# Reading an Antibody Interface on Ketohydroxyglutarate Aldolase

## The surface under the antibody

The antibody covers a patch made of strand edges, a short helical stretch and flexible loops. Greasy side chains lie in the middle of this patch, with acidic ones scattered around them. The target is ketohydroxyglutarate aldolase from Pseudonocardiaceae, possibly just one domain of it, and the binder is an antibody Fv with a heavy and a light chain. Nothing described here has been made or tested in a laboratory: the structures and the effects on binding are all computed predictions.

Target sequence: MDKVVVSVADDSLSQLTAVVAALREAGLEVDDVLEALGMVTGSIAPEALGTLKDVPGVADVERQRVLRLPPS

Starting design: VH: EVQLVESGGGLVQPGGSLRLSCAASGFTSSIPFIHWVRQAPGKGLEWVASIREGIGRTSYADSVKGRFTISADTSKNTAYLQMNSLRAEDTAVYYCARLEVIFSVSGTIFLVYYWGQGTLVTVSS VL: DIQMTQSPSSLSASVGDRVTITCRASQSVSDKYLAWYQQKPGKAPKLLIYSATTLQSGVPSRFSGSRSGTDFTLTISSLQPEDFATYYCQQLQFGMRLTFGQGTKVELK

Residues are numbered sequentially along each chain, not by an antibody scheme. In the starting model, heavy Phe33 rests on target Leu37 and Met39, the greasy middle. Heavy Arg57 forms a salt bridge with target Asp10 and reaches the backbone of Val8 and Leu37. On the other side, light Lys32 pairs with target Asp32, and light Tyr33 sits over Glu35 and Ala36. The long CDR-H3 lies across the strands and reaches toward the loop around Leu67. Each candidate below is compared with the best design so far.

## CDR-H2 beside the acidic strand

When heavy G54K is introduced, the complex with the target is predicted to be tighter. The edit is carried forward. Gly54, in CDR-H2, has no side chain and makes no steady contact with the target. Lys54 lies along target Asp60 and Glu62 and forms salt bridges with both. A likely reason is charge: a positive side chain now faces two acids that had no partner at this position.

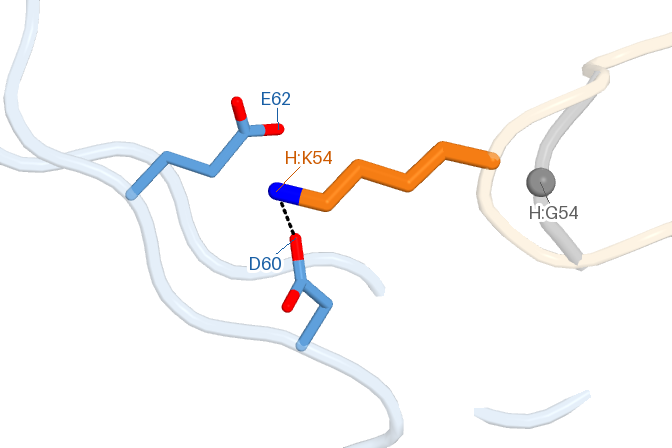
Heavy G54K beside target Asp60 and Glu62, with the old side chain in gray, the new one in orange and the target's residues in blue. The close-ups each come from a single predicted structure, whose polar contacts are dashed; some don't hold up in repeat predictions, and the text doesn't count them.

## CDR-H1 and CDR-H2 side by side

My guess, following the model, is that heavy S29Y + R52Y strengthens binding. Both edits are carried forward. In CDR-H1, Ser29 only grazes target Arg65 and Leu67, while Tyr29 packs against both. In CDR-H2, Arg52 gives up a salt bridge with target Glu62, and Tyr52 forms a hydrogen bond with Ser7 instead. Nearby, heavy Ile55 now packs on Ser7 and Ala59. The larger aromatic surface at position 29 may help, but the edits arrive together and their shares cannot be separated.

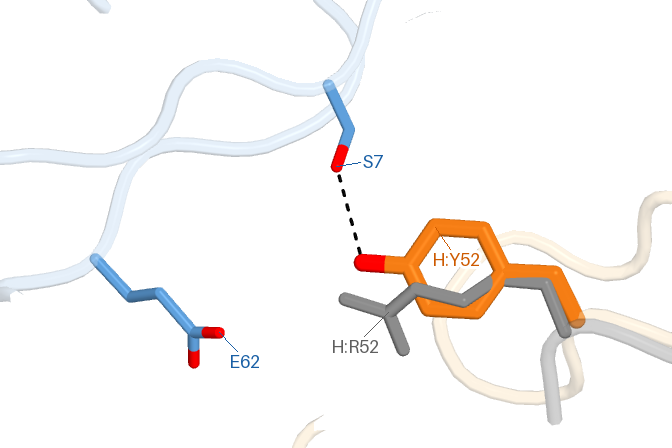
Heavy R52Y, with target Ser7 and Glu62.

## CDR-H3 and the light chain's edge

It is heavy F110L + heavy L111H + light S57N whose predicted consequences for binding are reported here: binding holds, at about the same level. The best design so far stays as it was. Neither Phe110 nor Leu110 has a steady contact, and position 111 touches the target only lightly with either side chain. Light Ser57, in CDR-L2, brushes target Ser72, and Asn57 loses even that. Side chains with so little contact probably have little to offer or to lose.

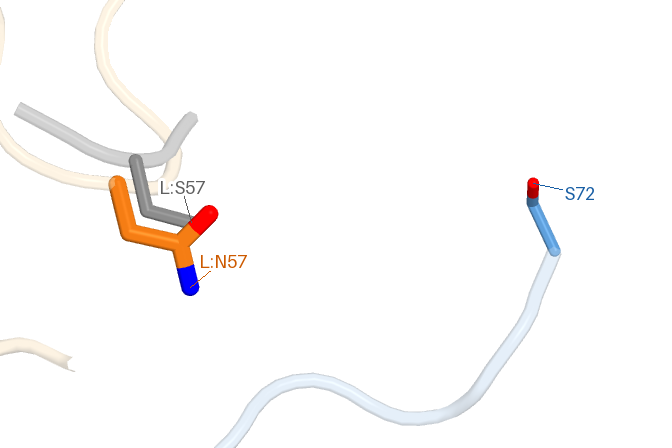
Light S57N, near target Ser72.

Given heavy F110V, the model would expect binding that is essentially unaltered. The edit is not adopted. Phe110 still has no steady partner in this design, whereas Val110 packs on target Leu69. The new contact is greasy against greasy, which is sensible chemistry, but it brings no predicted gain. Perhaps the small valine buries too little surface to matter.

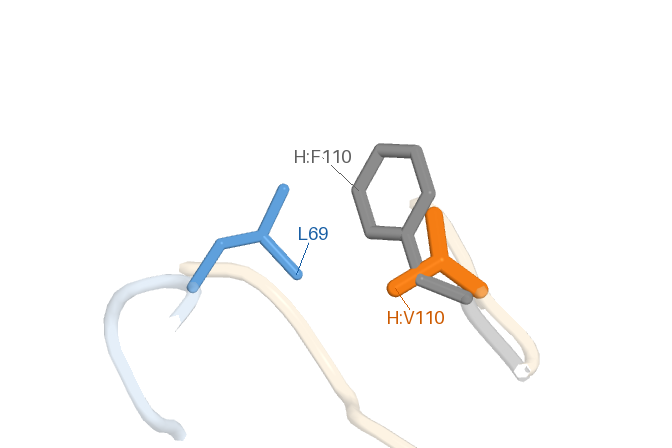
Heavy F110V, near target Leu69.

When heavy E53P + heavy I102Y + light Q93G is introduced, the complex with the target is predicted to be tighter. All three edits are carried forward. The clearest local change is in CDR-H3, where Ile102 merely skims target Leu67 and Leu69, while Tyr102 packs on Leu67 and Pro71. Position 53 makes no steady contact before or after, and light position 93 grazes Ala36 either way. The broad aromatic ring at 102 is a plausible contributor, though no candidate tests it alone.

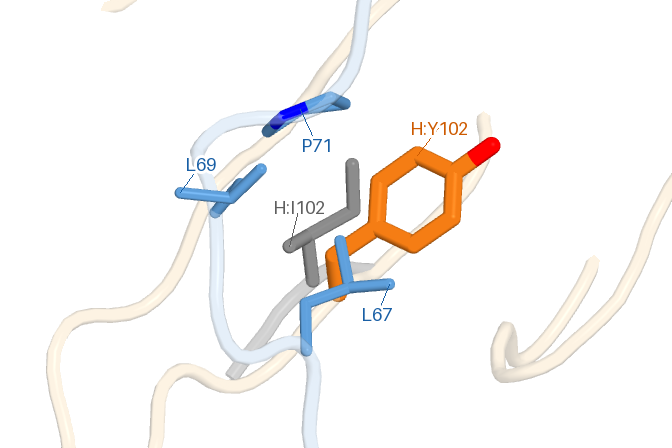
Heavy I102Y, with target Leu67, Leu69 and Pro71.

## Heavy position 55 over Ser7 and Ala59

My guess, again from the model, is that heavy I55K weakens binding, and by a large margin. The best design so far is kept. Ile55, in CDR-H2, packs on target Ser7 and Ala59; Lys55 only grazes Ala59. Heavy Tyr52 also loses its packing on Ser7. Lys54 gains a salt bridge with Asp60, yet the prediction still falls. The likely problem is polarity: a charged side chain replaces a greasy one where the contact is made by packing.

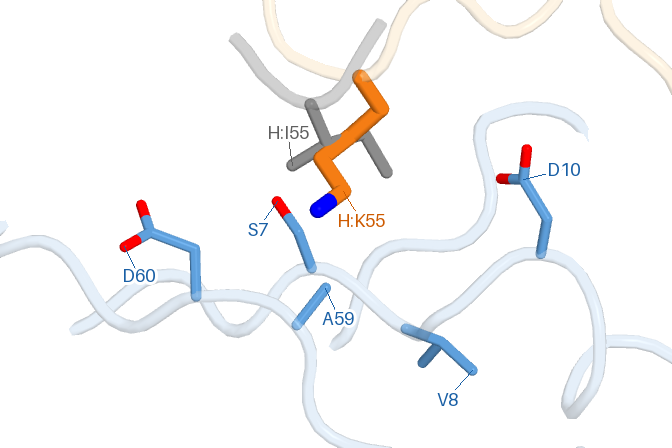
Heavy I55K, with target Ser7, Val8, Asp10, Ala59 and Asp60.

It is heavy Y29I + I55S whose predicted consequences for binding are reported here: binding worsens greatly. Neither edit is kept. Tyr29 packs on target Leu67, whereas Ile29 keeps only a hydrogen bond from its backbone to Arg68. Ser55 has no steady contact in place of Ile55's packing. Serine is probably too small and too polar to fill in for isoleucine. How much the change at position 29 adds to the loss cannot be told from this pair.

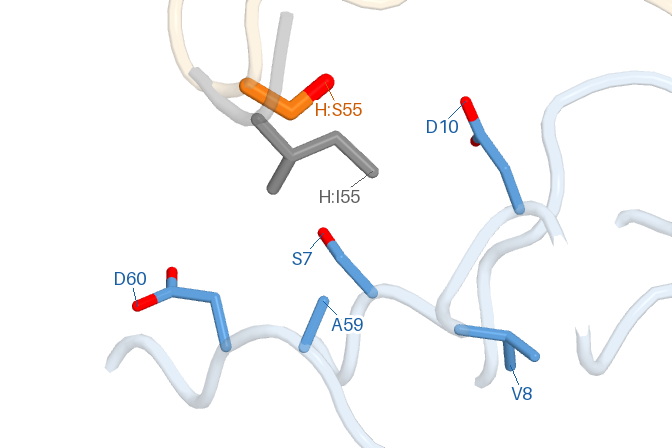
Heavy I55S, with target Ser7, Val8, Asp10, Ala59 and Asp60.

## Heavy Arg57 and its CDR-H1 neighbors

Given heavy S30D + R57Q, the model would expect binding that is greatly diminished. The best design so far is unchanged. Arg57 holds target Asp10 in a salt bridge, packs on Asp10 and Leu13, and uses its side chain to bond the backbone of Val8 and Leu37. Gln57 retains only packing on Asp10. In CDR-H1, Ser30's backbone bond to Arg65 disappears, and Asp30 barely reaches Arg68. The loss of positive charge opposite Asp10 is a reasonable suspect, though the edits are not tested apart.

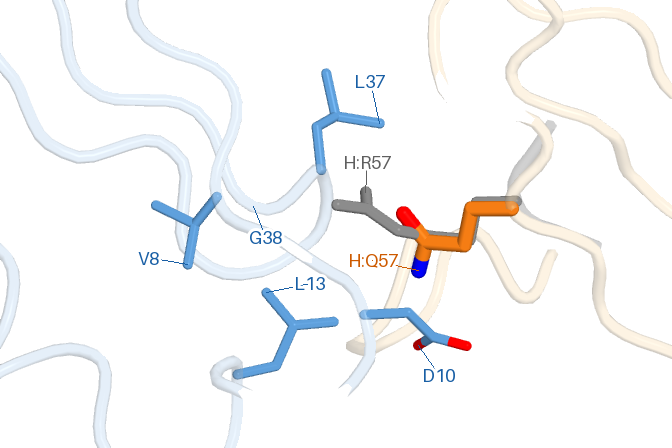
Heavy R57Q, with target Val8, Asp10, Leu13, Leu37 and Gly38.

When heavy I31T + heavy L99G + light L92N is introduced, the complex with the target is predicted to be much weaker. None of the edits is adopted. Ile31 packs on target Val5; Thr31 turns to Glu62 and bonds it through both backbone and side chain. Leu99 loses its packing on Leu37 when it becomes glycine, and light Asn92 keeps only a faint touch on Ala36 where Leu92 packed on Ala36 and Leu37. The antibody also shifts on the target. Together the edits strip away greasy surface, which probably outweighs the new polar bonds.

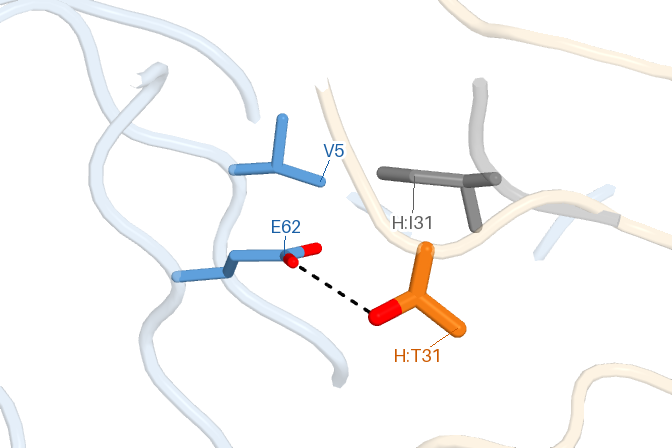
Heavy I31T, with target Val5 and Glu62.

## CDR-H3 across the strands

My guess, from the computed ranking, is that heavy S104D + heavy I109P + light F94L leaves binding about unchanged. The best design so far stands. Ile109 packs on target Asp32 and Leu34, and Pro109 keeps the Leu34 part. Light Phe94 rests on Leu13, while Leu94 moves to Glu35. Position 104 stays at the margin throughout. Backbone bonds from heavy Ser30 and light Gly95 are lost, so the contacts alone do not explain why the prediction holds.

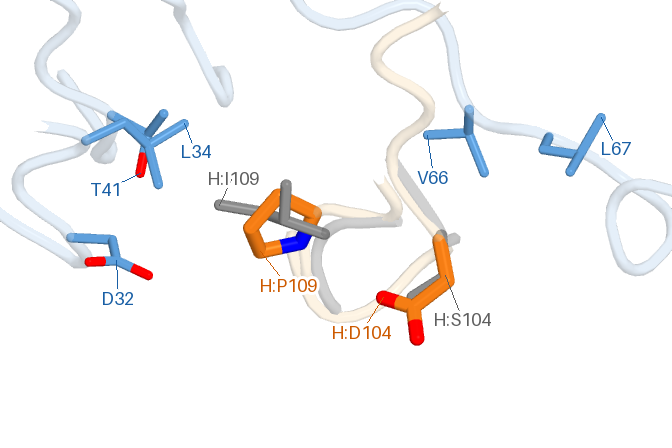
Heavy S104D and I109P, with target Asp32, Leu34, Thr41, Val66 and Leu67.

It is heavy S30Y + S104A whose predicted consequences for binding are reported here: binding holds, near its previous level. Neither edit is carried forward. Ser30 loses its backbone bond to target Arg65, and Tyr30 only skims Glu62. Ala104 touches Val66 and Leu67 as lightly as Ser104 did. An aromatic ring seems to help only where it finds a surface to cover, and Tyr30 finds almost none.

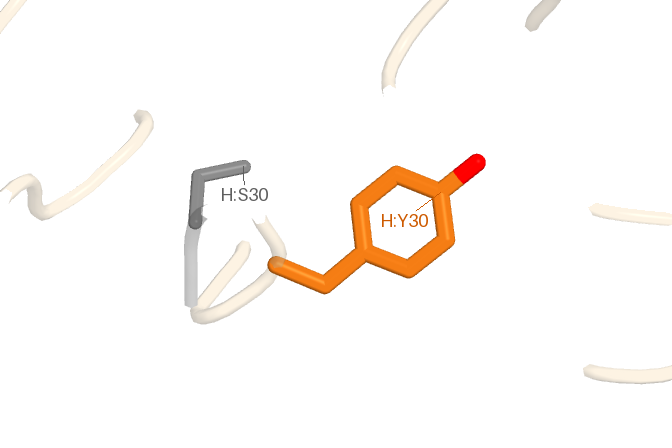
Heavy S30Y, with no target residue close enough to be drawn.

## Around heavy Phe33 and light Tyr33

Given heavy F33R + light Y33F + light G95R, the model would expect binding that is greatly diminished. The best design so far remains. Heavy Phe33 packs on target Leu37 and Met39, which Arg33 barely meets. Light Phe33 still packs well, on Leu34, Ala36 and Leu37, but has no hydroxyl with which to bond Glu35. Light Arg95 gains a salt bridge with Asp10, which does not rescue the candidate. Placing a charge against the greasy Leu37 and Met39 is the likeliest fault, though this is not isolated.

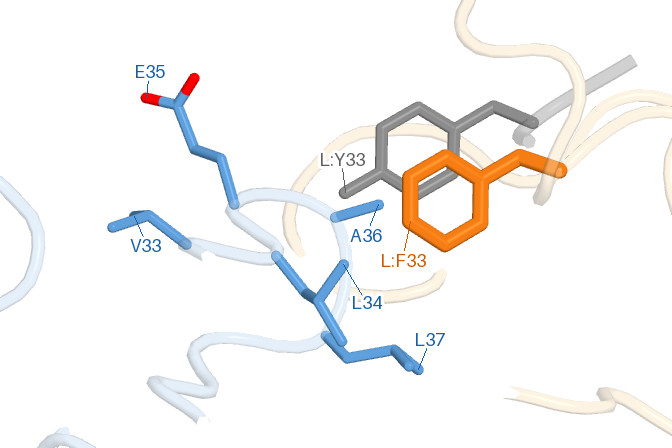
Light Y33F, with target Val33, Leu34, Glu35, Ala36 and Leu37.

When heavy I31S + F33I + R57M is introduced, the complex with the target is predicted to be much weaker. All three edits are set aside. Ser31 has no steady contact where Ile31 packed on target Val5. Ile33 keeps Leu37 but loses Met39. Met57 still packs on Asp10, without the salt bridge or the backbone bonds of Arg57. Lost charge at 57 and lost greasy surface at 31 and 33 could each contribute.

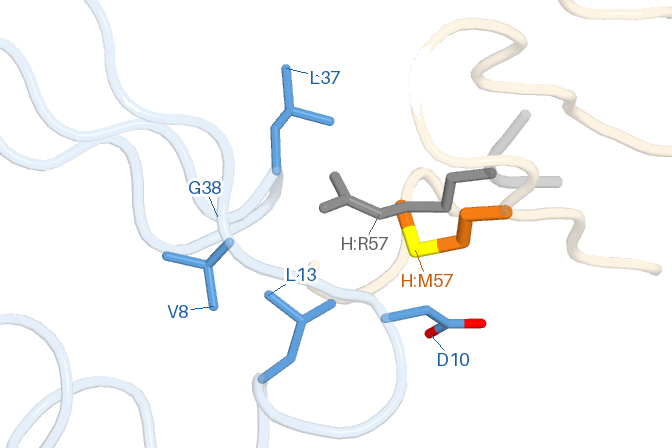
Heavy R57M, with target Val8, Asp10, Leu13, Leu37 and Gly38.

## Heavy position 110 beside Pro71

My guess, as the model sees it, is that heavy F110H leaves binding roughly unchanged. The edit is not adopted. In the best design so far, Phe110 packs on target Pro71; His110 has no steady contact. Some neighboring contacts go too, including the bond from heavy Tyr114 to the backbone of Ser72, while Lys54 regains a salt bridge with Glu62. That gain may offset the losses, but the contacts do not settle it.

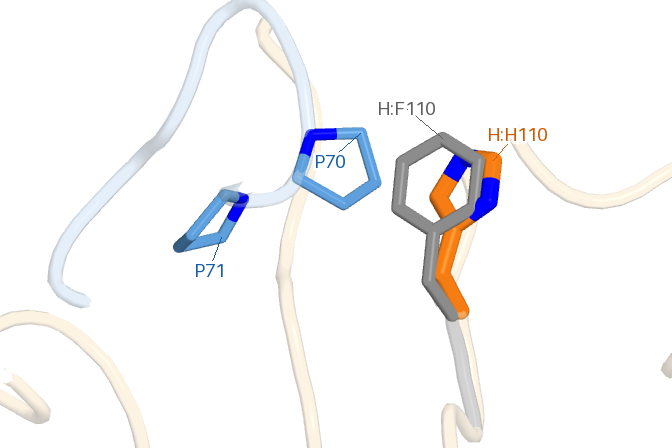
Heavy F110H, with target Pro70 and Pro71.

It is heavy F110L, now on its own, whose predicted consequences for binding are reported here: binding holds, at much the same level. The best design so far stays in place. Leu110 packs on target Pro71 just as Phe110 does. Both are greasy, so one can probably stand in for the other here.

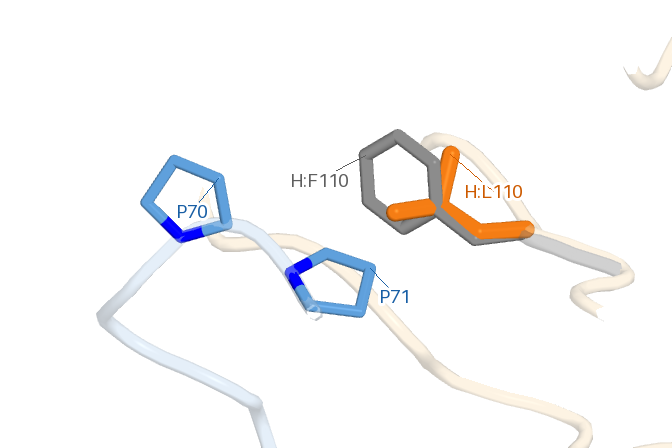
Heavy F110L, with target Pro70 and Pro71.

## The finished design

The overall best is the design carrying heavy S29Y, R52Y, E53P, G54K and I102Y with light Q93G. It is predicted to bind far better than the starting design.

Final design: VH: EVQLVESGGGLVQPGGSLRLSCAASGFTYSIPFIHWVRQAPGKGLEWVASIYPKIGRTSYADSVKGRFTISADTSKNTAYLQMNSLRAEDTAVYYCARLEVYFSVSGTIFLVYYWGQGTLVTVSS VL: DIQMTQSPSSLSASVGDRVTITCRASQSVSDKYLAWYQQKPGKAPKLLIYSATTLQSGVPSRFSGSRSGTDFTLTISSLQPEDFATYYCQQLGFGMRLTFGQGTKVELK

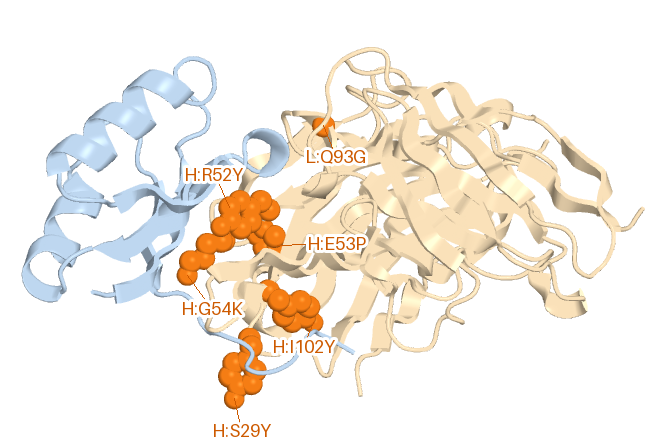
The whole final complex, with the target in pale blue, the binder in pale orange and the side chains that differ from the start as orange spheres.

## What this target wants from a binder

The predictions favor a greasy center ringed by well-placed charge. Heavy position 55 wants a greasy side chain over target Ser7 and Ala59. Lysine there is heavily penalized on its own, and serine fares as badly in company. Heavy Phe33 on Leu37 and Met39, and Ile31 on Val5, look worth keeping, as do heavy Leu99 and light Leu92 near Leu37, although their replacements were only tried in combinations.

Positive charge is favored where acids wait. Lys54 near Asp60 and Glu62 helps by itself, and Arg57 at Asp10 appears valuable, since the candidates with glutamine or methionine there fall far behind, each with other edits present. Charge elsewhere is no cure: new salt bridges appear in several of the weaker candidates.

Aromatic side chains at heavy 29, 52 and 102 belong to the favored design, with their individual shares unknown. Heavy position 110 is forgiving, accepting phenylalanine, valine, leucine or histidine with little predicted change, so it is a poor place to look for gains. The backbone bond from heavy Ser30 to Arg65 also seems dispensable, because it vanishes in candidates that hold their level. What to avoid, above all, is trading packed greasy surface for polar or charged groups.